The target is a type II toxin-antitoxin system death-on-curing family toxin from Verrucomicrobiota: MSEGPVFLTATQVEAFHALALELHGGSEGLRERSLFESAVAQAQNVYWYGHGDLYDIAAAYCFHLAQAQAFLDGNKRTAVAAALTFLKLNGINTGINLTAPLYRALIEIAKHRLDRDGLAQRLRELLGGG

The starting design is an 87-residue minibinder: SENLSPEERKARRKAVKEAIAKLLKRITLKELATTAMVPFYGEEAEELKKNDPEAAIKLLKKVVEYIRRMLREAGIEINQEVDYFSD

Computed backbone of the complex, before any changes:
């Protein structure tokens, strides 16, 4: 009965990276596959060990993929695409444009002005989930 | 960079394309294209939709066709219709 959230596989996240590069350009390449896979795995850890909801999980994809810098290019775009797709897979309608708010949040995270839990709260506020 | 043989690179590209095909069993081609397009263009995409909706539709069509072509190159045909004019 309880299937829990539908998670993205590492290969599916890699697909978002391939799409981001093809559409935007940039250098192909994965600096460190173990860093990439660890960043993807954080979403499951947030659920299984942190009791995170869908917004906490989406924030984990976004935060950890952007911060890991595992690809040569396209890390932020990959992070945003993964978070938004995860929410769509799990029934959260993302009919509003979240790109600019998420990019701004990632800039704040890089400056240590926002953490992962803060990102999750912004997603709740933007999407009305509380 | 990762040290992959040509054969390993080809297998990974195919696995990536197959992962996209599996994703399209759960979300629409329009949703995938919109998600891929939006992170790429951010605020510019929203300004384009407001200021030149015909150009925004043209861009979405381009992204959809790119995804179709990419999957077709891996032997995966996606015949899903896309309604470019509805939200």
């Amino acid at each position: 009965m309880s299937e829990g959230p539908v998670f993205l596989t590492a290969t599916q996240v890699e697909a978002f990276h391939a799409l981001a590069l093809e559409l935007h350009g940039g250098s192909e390449g994965l600096r460190e596959r173990s860093l990439f896979e660890s960043a993807v795995a954080q979403a499951q850890n947030v659920y299984w060990y942190g009791h995170g909801d869908l917004y906490d999980i989406a924030a984990a994809y976004c935060f950890h993929l952007a911060q890991a810098q595992a690809f040569l290019d396209g890390n932020k775009r990959t992070a945003v695409a993964a978070a938004l797709t995860f929410l769509k897979l799990n029934g959260i309608n993302t009919g509003i444009n979240l790109t600019a708010p998420l990019y701004r949040a990632l800039i704040e995270i890089a400056k240590h002005r926002l953490d992962r839990d803060g990102l999750a709260q912004r997603l709740r506020e933007l999407l009305g989930g509380g | 960079s990762e040290n992959l043989s040509p054969e390993e690179r080809k297998a990974r590209r195919k696995a990536v394309k197959e992962a996209i095909a599996k994703l399209l069993k759960r979300i629409t081609l329009k949703e995938l294209a919109t998600t891929a397009m939006v992170p790429f263009y951010g605020e510019e995409a929203e300004e384009l939709k407001k200021n030149d909706p015909e150009a925004a539709i043209k861009l979405l069509k381009k992204v959809v066709e790119y995804i179709r072509r990419m999957l077709r190159e891996a032997g995966i045909e996606i015949n899903q219709e896309v309604d470019y004019f509805s939200d």

The site is mostly helical. Target Ala15, Phe16, Leu19, Leu23, Ala81 and Leu89 form a nonpolar surface, accompanied by charged residues such as Glu14, Glu22, Arg77 and Lys88. All structures here are computer models, and the effects on binding are predicted from them rather than measured. Each mutant is compared with the parent sequence, meaning the best design so far.

Problem. What happens when binder isoleucine 27, in the loop after helix 1, is changed to asparagine?

Solution. The mutation is predicted to be strongly deleterious. Ile27 rests against target Leu89, whereas the mutant cannot be placed reliably on the target. A polar amide is probably a poor partner for that leucine.

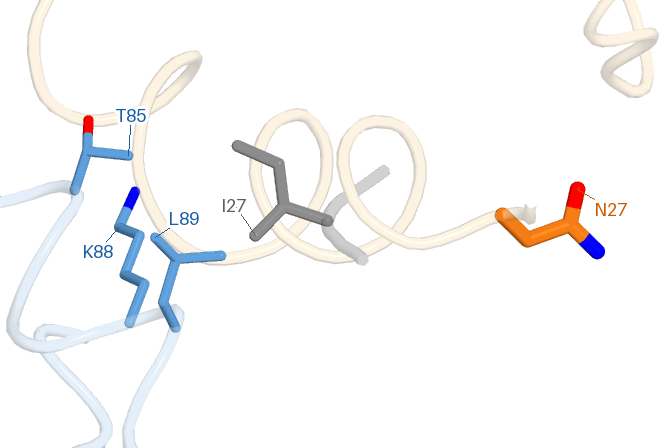
Isoleucine 27 (gray) to asparagine (orange), overlaid on the parent pose, with target Thr85, Lys88 and Leu89 in blue. Throughout, dashed lines are the polar contacts of just the one model drawn; the text goes by what most predictions agree on, which may be fewer bonds.

Problem. How does changing valine 38 to serine, in binder helix 2, affect the design?

Solution. The predicted effect is neutral, so the parent sequence stays. Val38 contacts target Thr99 and forms a backbone hydrogen bond to it, while serine only grazes target Leu84 and Thr99. The valine's contacts appear dispensable.

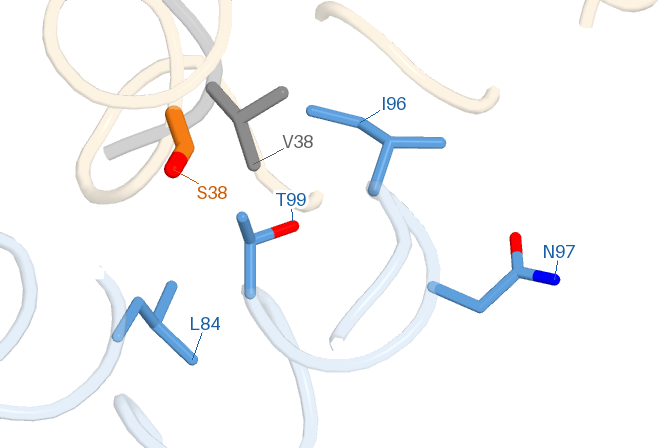
Valine 38 to serine, beside target Leu84, Ile96, Asn97 and Thr99.

Problem. A mutant combines valine 16 to glutamine in helix 1 with tyrosine 66 to valine in helix 4. How does it fare?

Solution. The pair is predicted to be beneficial and enters the parent sequence. Gln16 keeps the contacts with target Glu14 and Ala15 and also reaches Thr11. Val66 gives up the tyrosine's contact with target Leu19 and hydrogen bond to Glu22, lying instead against target Glu22 and Leu23. Either mutation, or both, could account for the gain.

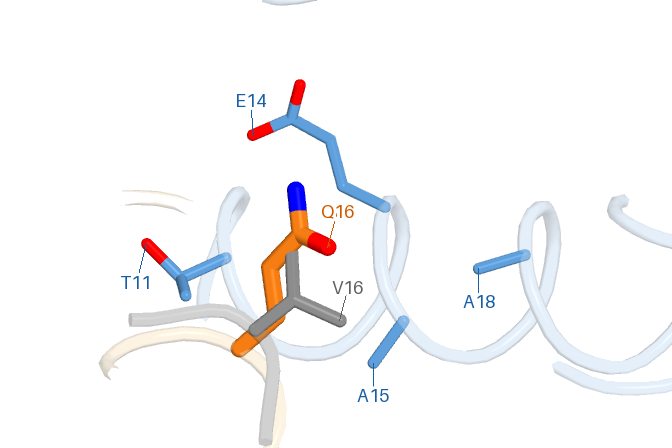
Valine 16 to glutamine, with target Thr11, Glu14, Ala15 and Ala18.

Problem. What follows from changing the binder's new glutamine 16 to alanine?

Solution. This is predicted to be deleterious, and glutamine stays. Alanine retains only target Ala15, losing Thr11 and Glu14. A longer side chain seems useful for reaching these polar neighbours.

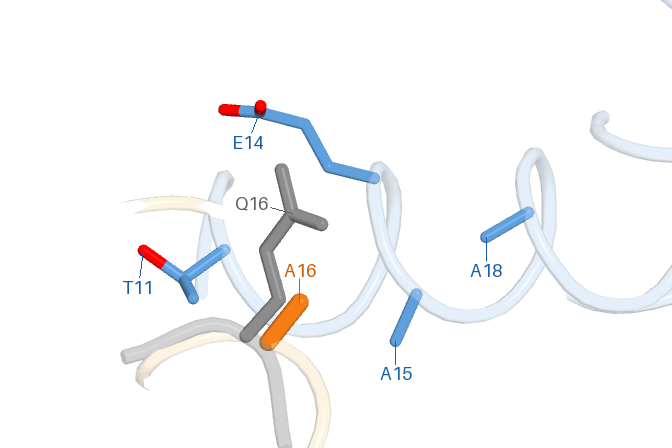
Glutamine 16 to alanine, with target Thr11, Glu14, Ala15 and Ala18.

Problem. What is the effect of alanine 19 to serine in binder helix 1?

Solution. It is predicted to be neutral and is not kept. Both residues sit against target Thr11 and Gln12, with a backbone hydrogen bond to Gln12. These polar partners apparently tolerate a hydroxyl without rewarding it.

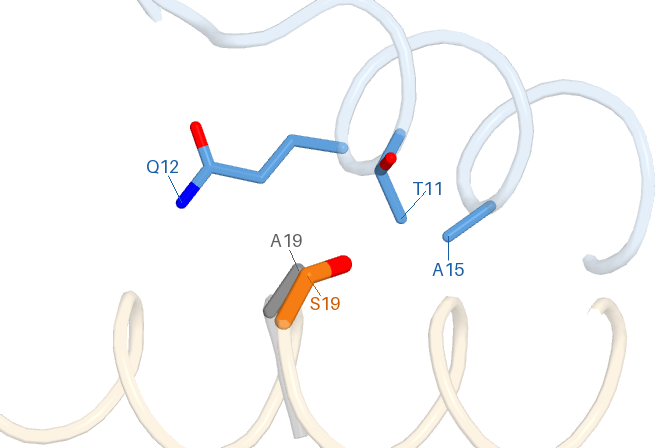
Alanine 19 to serine, near target Thr11, Gln12 and Ala15.

Problem. How does the binder respond to leucine 32 to aspartate in helix 2?

Solution. A strongly deleterious effect is predicted. Leu32 only brushes target Phe16 and Thr85, yet the mutant has no dependable binding arrangement. Such light contacts do not explain the loss, though a charge beside a nonpolar surface, or a disturbed binder fold, might.

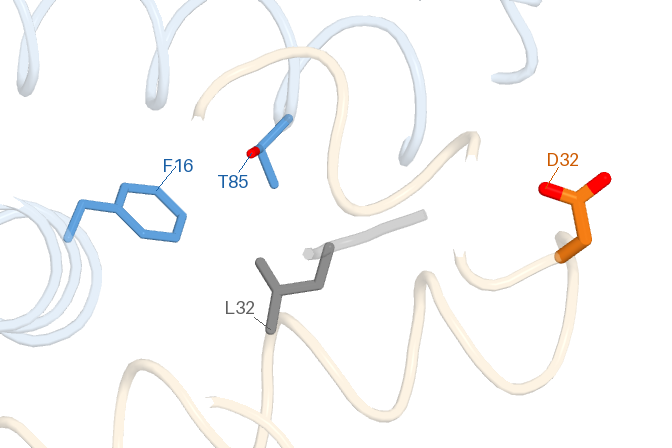
Leucine 32 to aspartate, overlaid on the parent pose, with target Phe16 and Thr85.

Problem. What does isoleucine 20 to proline do in binder helix 1?

Solution. It is predicted to be strongly deleterious. Ile20 covers target Ala15 and Phe16, and with proline no convincing complex emerges. Proline lacks the backbone amide hydrogen that a helix uses, so it may distort helix 1 as well as remove nonpolar contact.

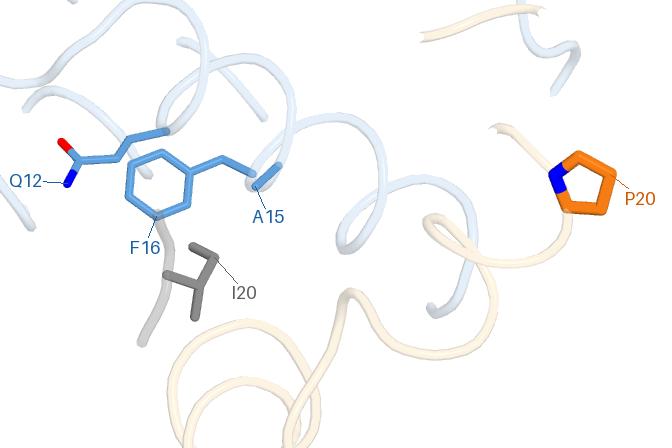
Isoleucine 20 to proline, overlaid on the parent pose, with target Gln12, Ala15 and Phe16.

Problem. Also in helix 1, what comes of changing binder leucine 23 to isoleucine?

Solution. The mutation is predicted to be severely deleterious. The leucine nestles among target Gln12, Phe16, Thr85 and Leu89, but the mutant's placement is uncertain. Because the two residues are isomers, shape is the likely cause: isoleucine branches nearer the backbone and may not fit.

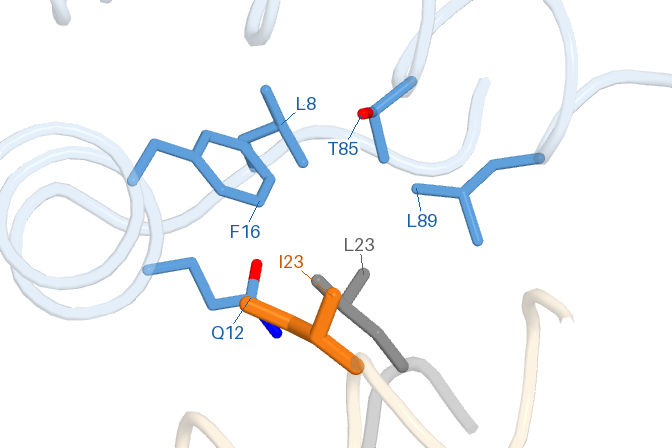
Binder leucine 23 to isoleucine, overlaid on the parent pose, with target Leu8, Gln12, Phe16, Thr85 and Leu89.

Problem. How does alanine 36 to leucine, in binder helix 2, compare with the parent sequence?

Solution. It is predicted to be strongly beneficial and is carried forward. Ala36 touches target Leu19, whereas Leu36 meets target Ala81. Nearby, binder Pro39 gains target Val80 and binder Phe40 gains target Leu19, although some other contacts lapse. The larger nonpolar side chain plausibly fills space and seats helix 2 more snugly.

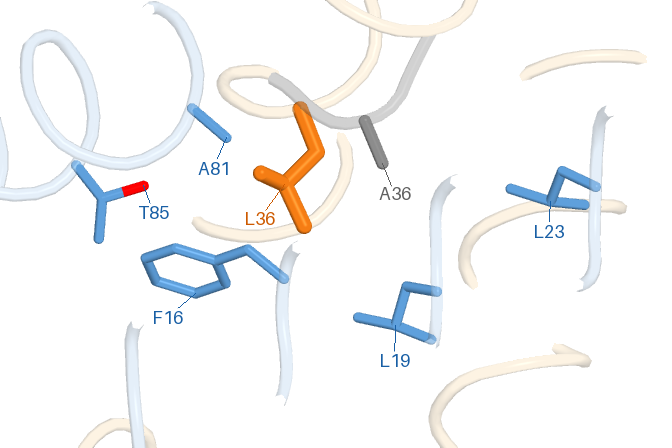
Alanine 36 to leucine, among target Phe16, Leu19, Leu23, Ala81 and Thr85.

Problem. One helical turn along, what is the result of phenylalanine 40 to valine?

Solution. The change is predicted to be neutral, and Phe40 stays. Valine keeps target Ala20 and Leu23 but loses Leu19, and the backbone hydrogen bond moves from target His24 to Arg77. A smaller nonpolar group seems sufficient.

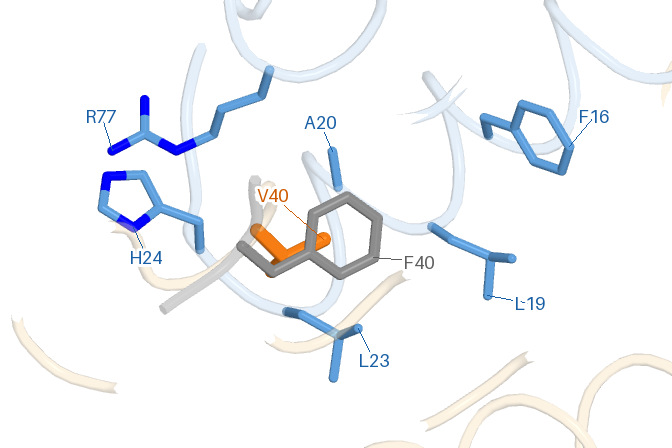
Phenylalanine 40 to valine, with target Leu19, Ala20, Leu23, His24 and Arg77.

Problem. In binder helix 3, what does glutamate 43 to isoleucine do?

Solution. Its effect is predicted to be neutral, leaving the parent sequence unchanged. Glu43 leans on target Thr99, which isoleucine scarcely reaches. Neither that contact nor the charge appears essential.

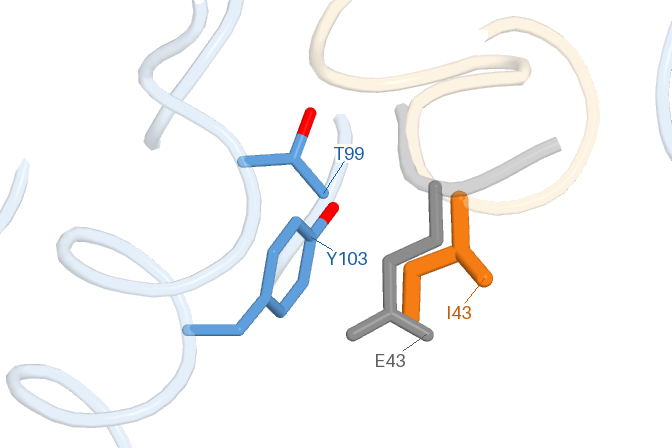
Glutamate 43 to isoleucine, near target Thr99 and Tyr103.

Problem. What if helix 2 takes both leucine 36 to tryptophan and phenylalanine 40 to histidine?

Solution. Together they are predicted to be deleterious. Trp36 keeps target Ala81 and adds Phe16 and Leu19, while His40 loses target Leu19 but gains Arg77 and another hydrogen bond to His24. Added contacts need not mean a better fit. Crowding by tryptophan or burial of polar histidine could be responsible, and this mutant cannot separate them.

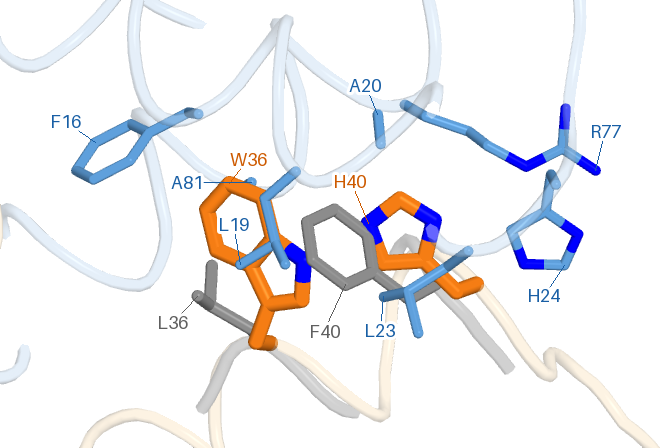
Leucine 36 to tryptophan and phenylalanine 40 to histidine, with target Phe16, Leu19, His24, Arg77 and Ala81.

Problem. How does valine 38 to phenylalanine fare in binder helix 2?

Solution. This mutation is predicted to be neutral and is not adopted. Val38 now contacts target Leu84, Ile96, Leu98 and Thr99, of which the ring keeps only Ile96. Together with the serine result, this suggests a permissive position.

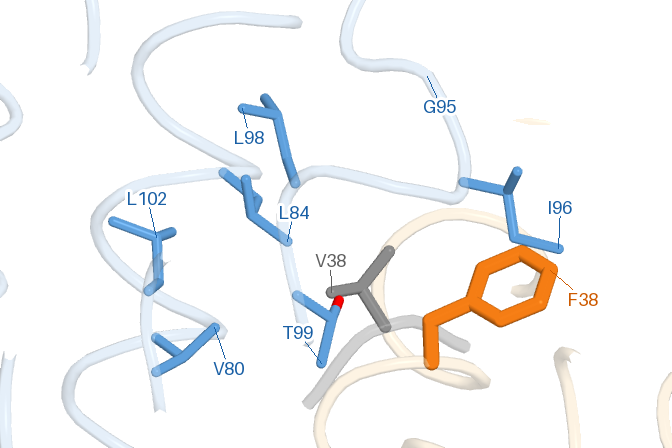
Valine 38 to phenylalanine, beside target Leu84, Ile96, Leu98 and Thr99.

Problem. What results from pairing binder leucine 23 to glutamine, in helix 1, with tyrosine 41 to methionine, in helix 2?

Solution. The combination is predicted to be strongly deleterious. The binder shifts on the target, and Gln23 leaves target Gln12 and Phe16 to lie against Leu89 and Asn90. Met41 hardly meets target His24, on which the tyrosine rests. The earlier sensitivity of binder position 23 makes glutamine a suspect, but methionine may contribute.

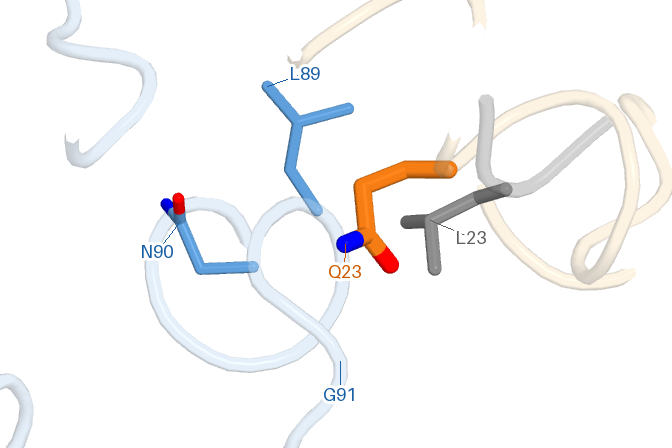
Binder leucine 23 to glutamine, with the parent overlaid on the mutant's pose, near target Leu89, Asn90 and Gly91.

Problem. What is the consequence of proline 39 to serine in binder helix 2?

Solution. Serine is predicted to be beneficial and joins the parent sequence. It keeps the contacts with target Val80 and Ala81, while its backbone hydrogen bond goes to target Tyr103 instead of Arg77. That arginine now bonds to the backbone of binder Phe40. Removing the proline ring may let the helix settle more comfortably.

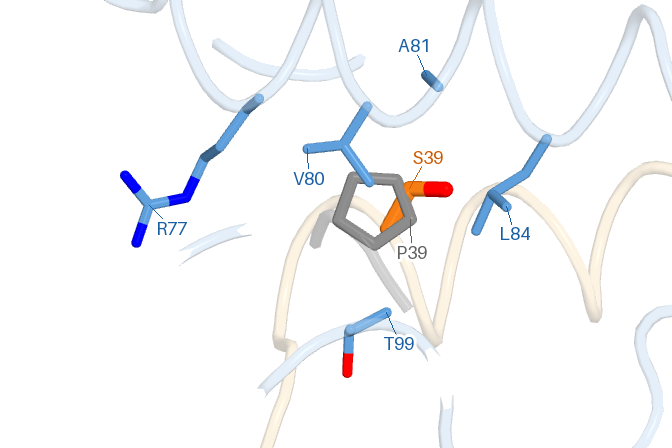
Proline 39 to serine, with target Arg77, Val80, Ala81, Leu84 and Thr99.

Problem. How does a mutant fare with isoleucine 27 to tyrosine in the loop and phenylalanine 40 to leucine in helix 2?

Solution. The pair is predicted to be deleterious. Tyr27 keeps target Lys88 and Leu89 and adds a hydrogen bond to the Thr85 backbone. Leu40 retains target Leu19 and Ala20 but loses target Leu23 and Ala81. Since valine is tolerated at position 40, the bulky tyrosine may be the cause, although neither mutation is tested alone.

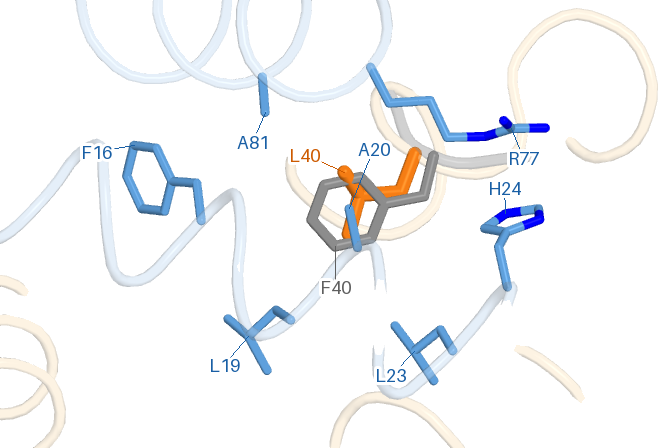
Phenylalanine 40 to leucine, among target Leu19, Ala20, Leu23, His24, Arg77 and Ala81.

Problem. What do alanine 15 to glycine in binder helix 1 and arginine 69 to methionine in helix 4 do together?

Solution. They are predicted to be neutral, and neither is kept. Binder position 15 only skims target Thr11 in either form. Met69 loses the arginine's salt bridge to target Glu22 and finds no lasting partner, suggesting that the bridge matters little unless the two effects cancel.

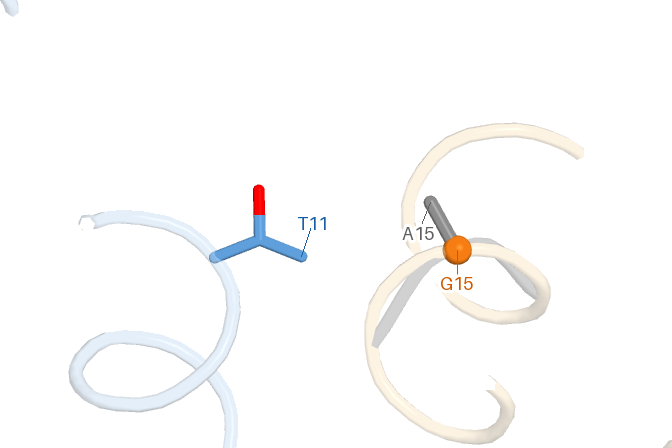
Binder alanine 15 to glycine, beside target Thr11.

The best design overall carries valine 16 to glutamine, alanine 36 to leucine, proline 39 to serine and tyrosine 66 to valine. Together these are predicted to be strongly beneficial relative to the start, and the interface is modelled with confidence.

Its sequence is: SENLSPEERKARRKAQKEAIAKLLKRITLKELATTLMVSFYGEEAEELKKNDPEAAIKLLKKVVEVIRRMLREAGIEINQEVDYFSD

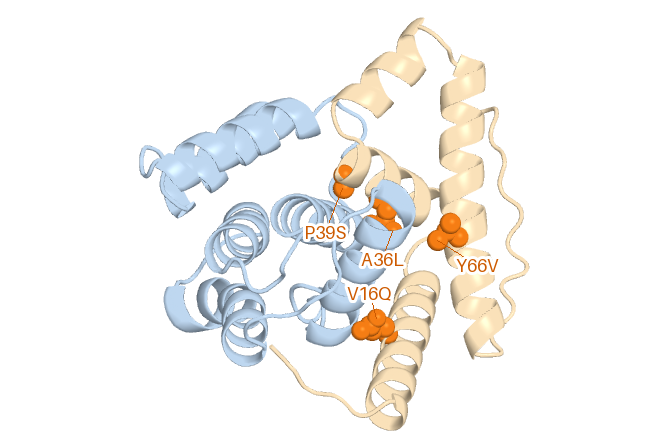
The final complex, with the target in pale blue, the binder in pale orange and side chains that differ from the start as orange spheres.

The predictions favor a binder that covers this target's nonpolar surface with well-fitted aliphatic side chains. Binder Ile20, Leu23 and Ile27 appear to carry the interface across target Ala15, Phe16 and Leu89, supported by leucines at binder positions 32 and 36. Glutamine is preferred to alanine at position 16, and serine to proline at 39. Position 40 accepts either phenylalanine or valine, while Val66 is supported only in combination with Gln16. Binder positions 15, 19, 38, 43 and 69 tolerate the replacements tried.

The predictions argue against proline at binder position 20, isoleucine at 23, asparagine at 27 and aspartate at 32. Less certainly, because they occur only in double mutants, glutamine at 23 and large aromatic rings at 27 and 36 also look best avoided. On this surface, matching shape and nonpolar character seems to count for more than adding hydrogen bonds.